The target is a cysteine dioxygenase from the Terrabacteria group, possibly one domain of the full protein. The site is an exposed strand and the glycine-rich, acidic loop leading into it.

Target sequence: MCGQEIDGPPNGDEYVLDTPTVRSFVAGVRETVSRAGGPEEAVEELRPIFSELLADDAWLPEEYRAPVPGSGMGGGIGQWLLFRSAERDLSLFALVVPPGAATPVHDHLAWGLVGLYRGEQEETVYDAQAGAVGEGEGLDVRVWRTVKQGDFYPLLPPRDDVHRVRTTSSETSVSIHLLANDTGCVWRHSYDPETGDVSPFRSGYANRPCPPDVGR

The starting design is a 93-residue minibinder: VRLDVDDYTVTMFPRGRDVVLRLERKDGKLPPQELIVEADDDGNVREMEVIPTKDADGRIVRFPRGVILAIKAESIRNPNYRKVFEQVKRALR

Structure prediction before any mutation:
């Protein structure tokens, strides 16, 4: 296939990283999702191919493993788009988090899978609805976990949607994210875990712009 | 085994296939609260998940956020905690 589009129906998909590995993975995801009865079944059925992608140490170029100084997410955190569907109902991206850096507490508003490609992180999953009795304000913690290279976990709104991740390894962590939206460009929420205050949040991508949100 | 963590006494025990931590506030003002602990193959704590607790009136009792961090720190620094955790984990086989 030397520069010729054999079955090139225009689908409007955006392969930022256009390789056989990424194309095969996206095709496998779409096939699996078409069979699944919903998000819970989809994340379960996707485990084998997502695990294989995380275990392949050669497919992600060094460009997509780099921190982004001065990024809008702070801390040098980089979010690199690799693929997004024409309908913007599926995206694949890499998140690069330098040592000790943490994301805001944020939601996703879509199901997905997140896995560690390099390094280690801790994840804190929050319950956005606080308990009625006891001391304290803000969000309750529901789960805390470590995530090591090759580990992955589902995102399943609303119960498993609001979280923070922080790099706990001495090296920069790289995680691979498959989500059922155009995650970098969706307006969603960040949370102050101490107060429960909610703010609008859009993470963006280091390598692709988001559409302007004026006039809709 | 009984450990002191902040204002709580923490007891570790098996329940089915889970290792459970029971947290009892030292002043007795709240019902006991529980979380499930999972460890990796080396015995390091990998995950903690809160088990929701209700008071006598059916209201959800808040799990104190700082206690999760304190338990994590104790699991790393306290050899007695790690030793007991491994014994409980082995009993689940």
């Amino acid at each position: 296939m030397c520069g010729q589009e054999i079955d090139g129906p225009p689908n409007g998909d955006e392969y930022v990283l256009d390789t056989p590995t990424v194309r095969s993975f996206v095709a496998g995801v779409r096939e699996t999702v078409s069979r699944a009865g919903g998000p819970e079944e989809a994340v379960e059925e996707l485990r084998p191919i997502f695990s294989e992608l995380l275990a392949d140490d050669a497919w992600l170029p060094e460009e997509y493993r780099a921190p982004v100084p001065g990024s809008g997410m702070g801390g040098g955190i980089g979010q690199w788009l690799l693929f997004r569907s024409a309908e913007r109902d599926l995206s694949l991206f890499a998140l690069v988090v330098p040592p000790g850096a943490a994301t805001p507490v944020h939601d996703h508003l879509a199901w997905g899978l997140v896995g560690l490609y390099r390094g280690e992180q801790e994840e804190t999953v929050y319950d956005a609805q606080a308990g009625a009795v006891g001391e304290g304000e803000g969000l309750d913690v529901r789960v805390w976990r470590t995530v090591k290279q090759g580990d992955f976990y589902p995102l399943l709104p609303p119960r498993d949607d609001v979280h923070r991740v922080r790099t706990t390894s001495s090296e920069t962590s790289v995680s691979i994210h498959l989500l059922a939206n155009d995650t970098g460009c969706v307006w969603r929420h960040s949370y102050d875990p101490e107060t429960g205050d909610v703010s609008p949040f859009r993470s963006g991508y280091a390598n692709r712009p988001c559409p302007p949100d004026v006039g809709r | 085994v009984r450990l002191d963590v902040d204002d709580y006494t923490v007891t570790m025990f098996p329940r089915g296939r889970d290792v459970v931590l029971r947290l009892e506030r030292k002043d007795g003002k709240l019902p006991p609260q529980e979380l499930i602990v999972e460890a990796d193959d080396d015995g390091n704590v990998r995950e903690m998940e809160v088990i929701p607790t209700k008071d006598a009136d059916g209201r959800i009792v808040r799990f104190p956020r700082g206690v999760i961090l304190a338990i994590k720190a104790e699991s790393i620094r306290n050899p007695n905690y790690r030793k007991v955790f491994e014994q409980v984990k082995r009993a689940l086989r």

All structures and binding changes here are computed from modelled interfaces, not measured.

Binder residues 46 to 50 pair as a strand with target R142 to T146, while binder residues 59 to 62 follow the target loop from G131 to D140. Each step mutates the template, meaning the best design so far.

Swapping in V50I is predicted to leave the binder a weaker binder of the target. Isoleucine keeps valine's backbone hydrogen bonding and side-chain contact with target R142, and also reaches target V141. That added hydrophobic contact does not explain the loss.

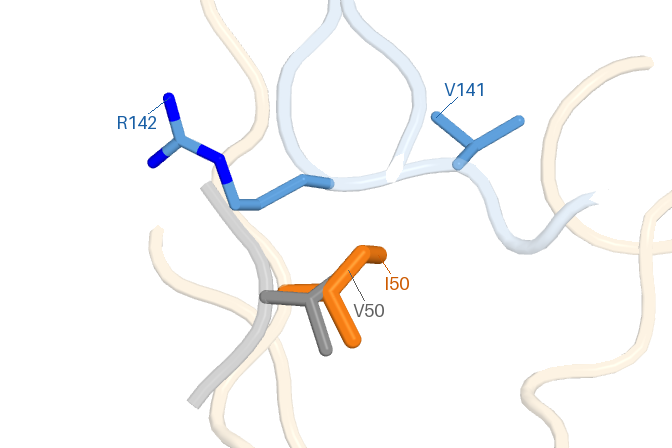
V50I beside target V141 and R142, with the old side chain gray, the new one orange and target residues blue. Dashes in these pictures mark polar contacts in a single prediction; some don't hold up in repeat predictions, and the text doesn't count them.

The M48Y form is predicted to grip the target much less tightly. Tyrosine still pairs with and lies against target W144, and now touches target V141. However, binder I68 loses V141, binder K72 loses its salt bridge to target E122, and binder D7 approaches the like-charged target E135. The hydroxyl-bearing ring may be unsettling its neighbours.

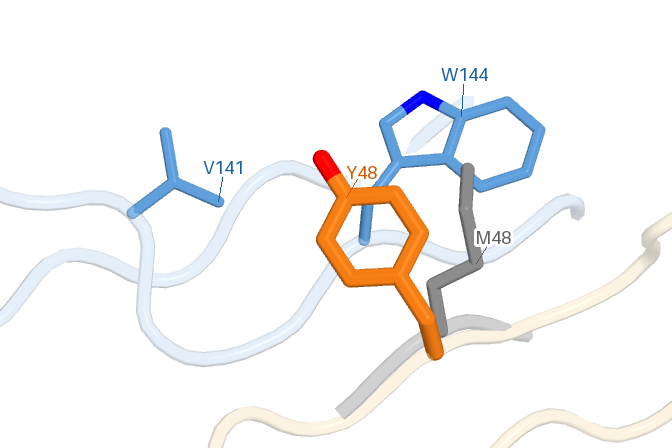
M48Y with target V141 and W144.

If E49D goes ahead, the template is expected to remain by far the better binder. Aspartate keeps the contact with target V143 but loses the salt bridge to target R142. The charge is unchanged, so the shorter side chain probably cannot reach.

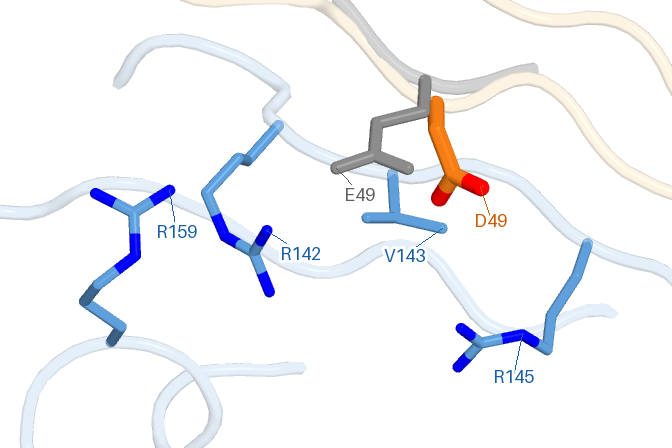
E49D among target R142, V143, R145 and R159.

Swapping in R62L gives a much weaker predicted binder, with no reliable placement on the target. The arginine hydrogen-bonds to the backbone of target V133, G136, E137 and G138 and forms a salt bridge with target D140. Leucine's side chain offers neither charge nor hydrogen-bond donors, which likely matters in so polar a loop.

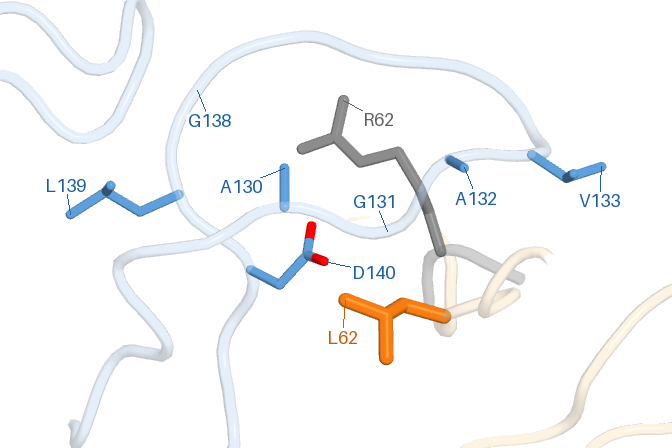
R62L laid onto the template's pose, by target A130 to V133 and G138 to D140.

The R62T form also has a far looser computed grip. Threonine touches and hydrogen-bonds to target D140, but the salt bridge and all of this residue's bonds to the loop backbone disappear. Polarity alone seems insufficient without length and charge.

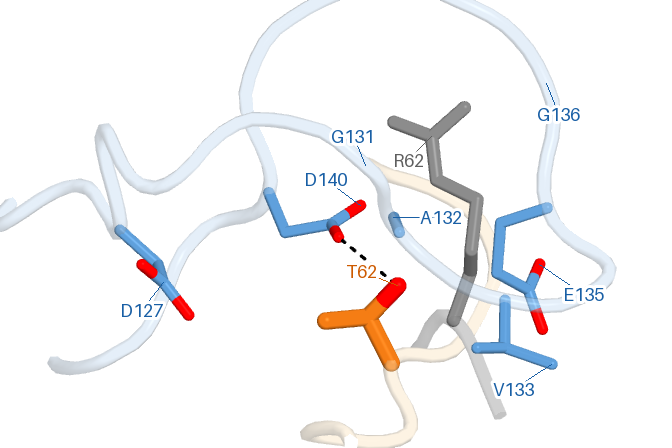
R62T near target V133, G136 and D140.

If L30K+R46Y+V50T+R62N goes ahead, the template is predicted to be much the better binder. The variant has no dependable pose, so its contacts cannot be read. Losing binder R62 is a plausible cause, though the mutations are not separated.

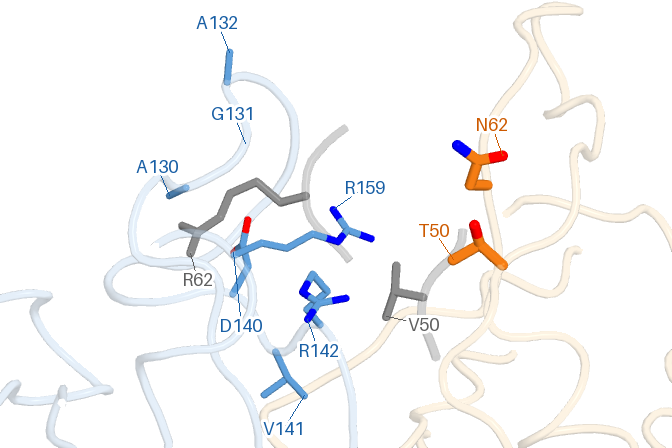
R62N and V50T laid onto the template's pose, near target D140, V141 and R142.

Swapping in R25Q is expected to weaken binding. The arginine forms a salt bridge with target E135, whereas neutral glutamine makes no lasting contact. Positive charge appears useful beside this acidic loop.

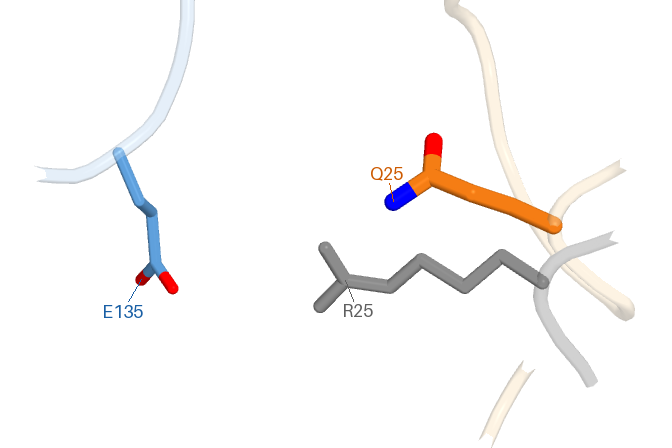
R25Q and target E135.

The I60L+R62E+R65A+I68N form is predicted to grip far less tightly, and cannot be placed with confidence. It puts an acid where binder R62 meets target D140, removes the arginine that pairs with target E194, and makes a hydrophobic contact with target V141 polar. Any of these could contribute.

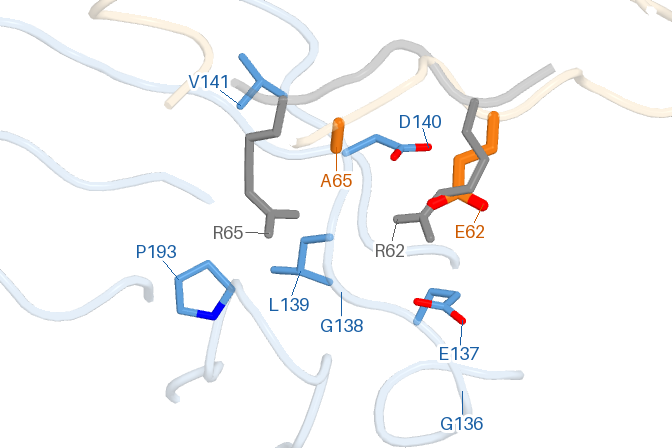
R62E and R65A with target G136 to V141 and P193.

If R46H goes ahead, the template is predicted to be outperformed. Histidine keeps the same backbone pairing with target T146. Elsewhere, binder A91 gains contact with target W144, binder R65 loses its bonds to target L139 and E194, and binder I68 leaves target V141. This mixed exchange does not clearly explain the gain. R46H is carried into the new template.

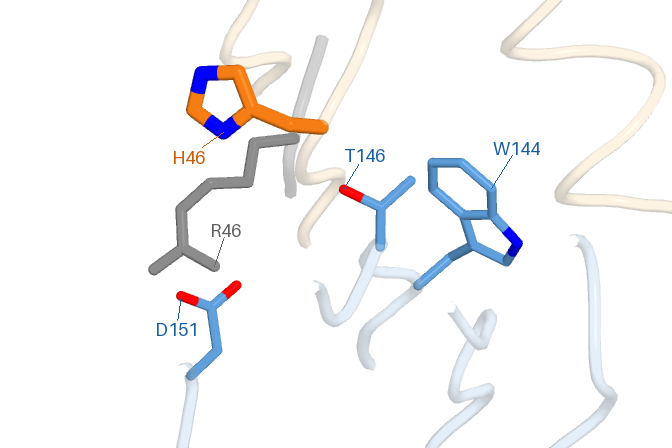
R46H beside target W144, T146 and D151.

Swapping in H46L+E47Y+M48K+I60L leaves a much weaker predicted binder, docked in a different pose. The strand pairing with target W144 and T146 is gone. Binder L46 now meets target P158, Y47 and K48 only graze target L109, and L60 rests against target W187 and P200. Rewriting so much of the pairing strand may be what dislodges it.

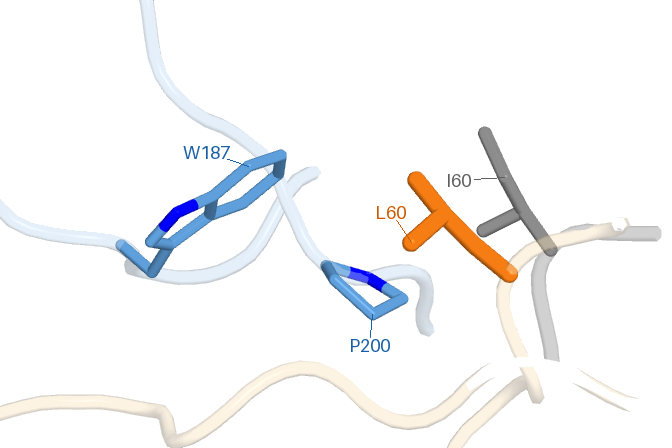
I60L by target W187 and P200, with the old binder laid onto the new pose.

The L30F+E47W+I60L+V61I form grips less tightly in the model. Binder F30 reaches target G134, W47 keeps the contacts with target V143 and R145, and I61 still only brushes target V133. Binder L60 touches target A132 but no longer pairs with its backbone, and binder V45 and A91 both leave target W144. Those losses may outweigh the gains, but no single mutation can be blamed.

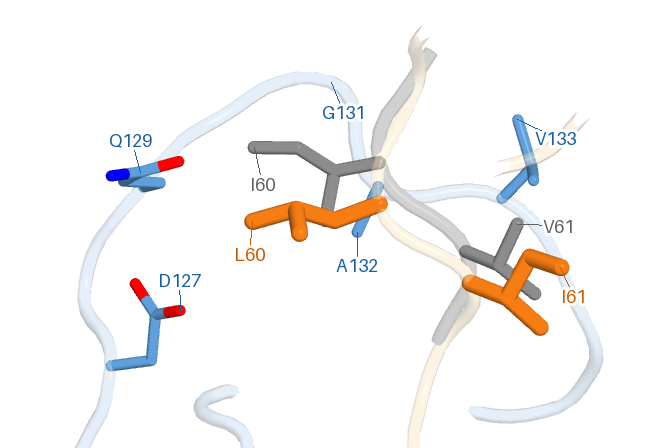
I60L and V61I near target Q129, G131, A132 and V133.

If R62K goes ahead, the template is expected to be roughly matched, so arginine stays. Lysine preserves the salt bridge to target D140 and the bonds to the backbone of target V133 and G138, though not those to G136 and E137. Binder R65 also regains target E194. Together with the earlier substitutions, this suggests that position 62 needs a long, positive side chain.

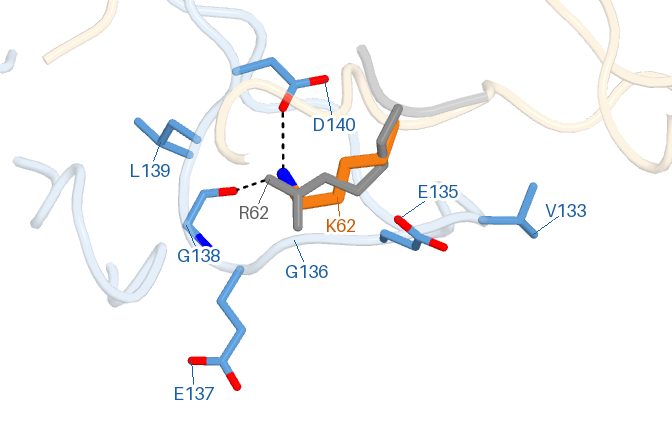
R62K with target V133 and E135 to D140.

Swapping in H46F+V50Y+D55W+R59Q is predicted to weaken binding greatly, and no trustworthy pose emerges. Aromatic bulk at the binder positions facing target T146 and R142 could disturb the strand pairing, but the cause is unresolved.

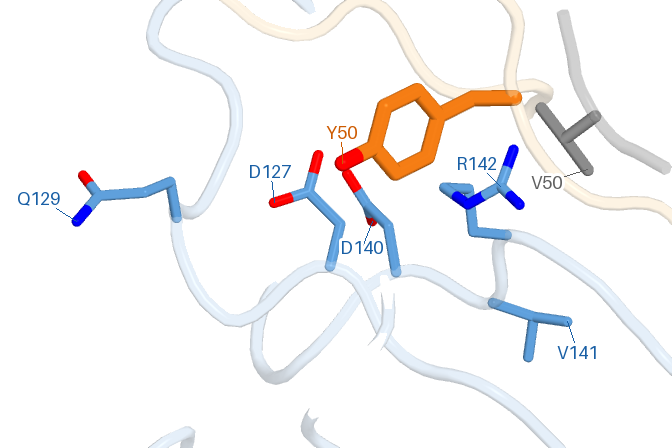
V50Y laid onto the template's pose, near target D140, V141 and R142.

The V50I+D55T+I60T+L92Y form has a weaker predicted grip. Binder T60 gains a hydrogen bond to target Q129 but gives up contact with target G131 and backbone pairing with A132. Binder I50, T55 and Y92 keep their predecessors' contacts. The altered fit along the loop may contribute, as may V50I, which is unfavorable alone.

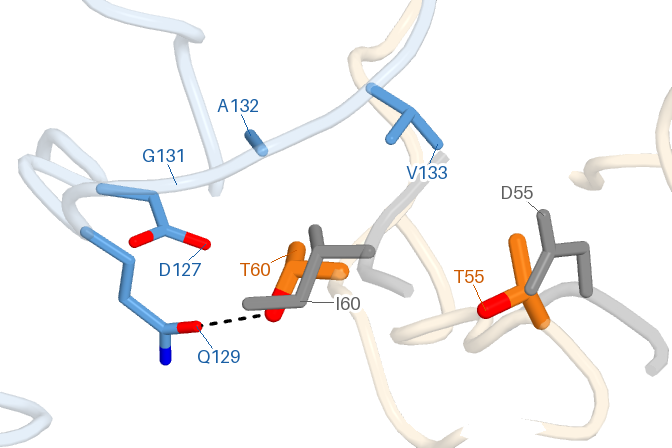
I60T and D55T near target D127, Q129 and G131 to V133.

If P52R goes ahead, the computed result is about a tie, and the template stands. Proline makes no persistent contact, while arginine forms a salt bridge with target D127. An exposed ion pair may gain little over the same charges sitting in water.

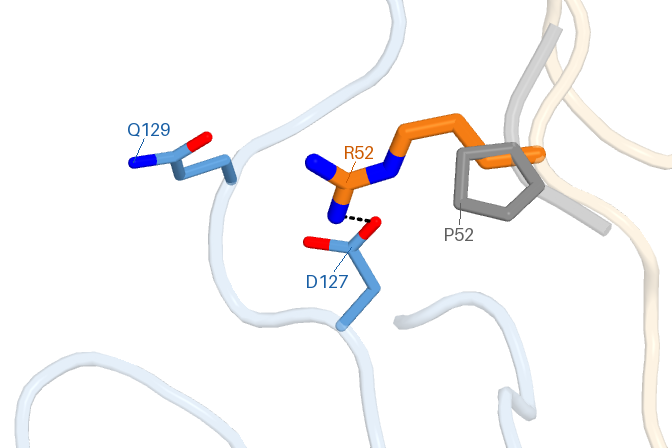
P52R with target D127 and Q129.

Swapping in E47R+M48F+V50I+K83R is predicted to make a stronger binder. Binder F48 keeps the pairing and contact with target W144, I50 adds target V141, and H46 gains a hydrogen bond to target T146. Binder R47 still lies against target V143 and R145, despite the like charges of R142 and R145, while R83 stays clear of the target. Phenylalanine, lacking tyrosine's hydroxyl, may suit the surface of W144, but no mutation can take individual credit, and V50I alone is a predicted loss. All four enter the template.

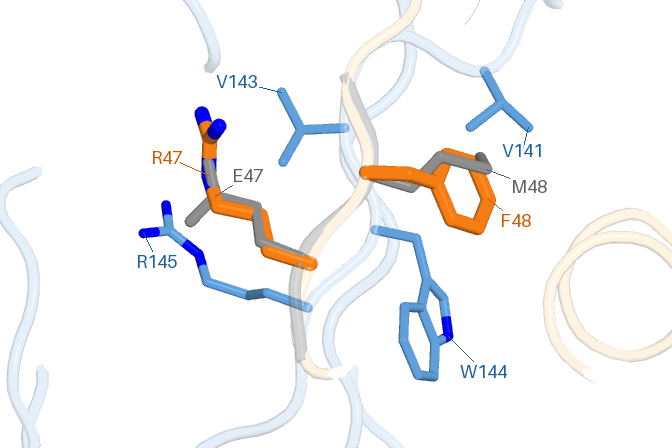
M48F and E47R with target V141, V143, W144 and R145.

The I60P form is expected to grip about as tightly, and is not adopted. Proline loses isoleucine's contacts with target Q129 and G131, yet backbone hydrogen bonding to target A132 and V133 persists. The backbone's position seems to matter more here than the side chain's contacts.

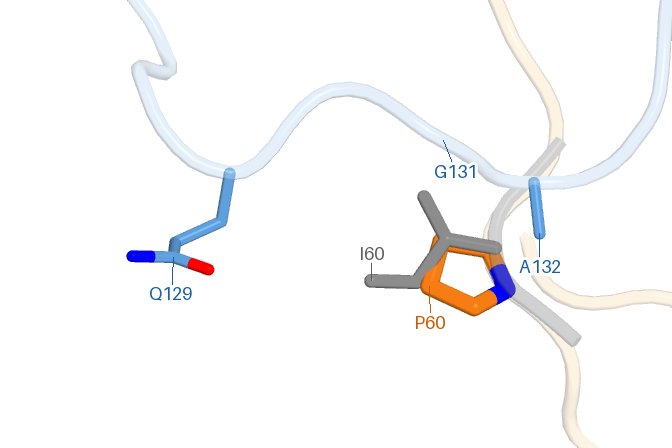
I60P beside target Q129, G131 and A132.

The best design overall carries R46H+E47R+M48F+V50I+K83R. It is predicted to bind far better than the start, with a confidently modelled interface.

Final sequence: VRLDVDDYTVTMFPRGRDVVLRLERKDGKLPPQELIVEADDDGNVHRFEIIPTKDADGRIVRFPRGVILAIKAESIRNPNYRRVFEQVKRALR

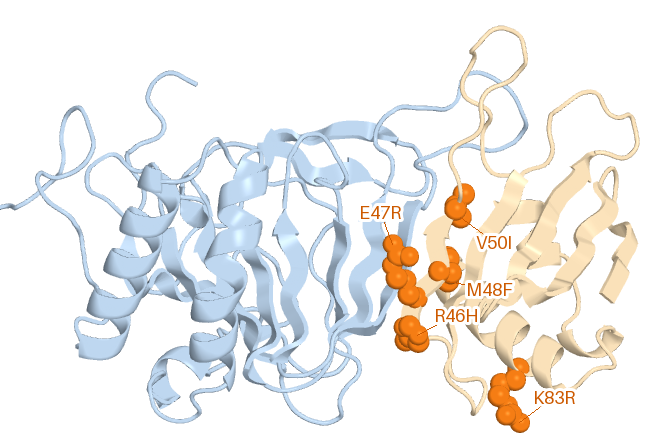
The final complex, with the target pale blue, the binder pale orange and side chains that differ from the start as orange spheres.

For this target, the predictions favor a binder strand paired with target R142, W144 and T146. On that strand they favor histidine at 46, a glutamate at 49 long enough to reach target R142, and hydrophobic side chains at 48 and 50 against target W144 and V141. F48 and I50 are supported only as a set with R47 and R83.

Along the target loop, they favor arginine or lysine at binder position 62, engaging target D140 and the surrounding backbone. Binder position 60 should keep its backbone pairing with target A132 and V133, as isoleucine and proline can. Arginine is preferred to glutamine at 25, although its salt bridge is absent from the final model.

The changes to avoid are a short or uncharged residue at binder position 62, aspartate at 49, tyrosine at 48, and probably any remodelling that breaks the strand pairing. An extra contact or salt bridge does not by itself improve predicted binding.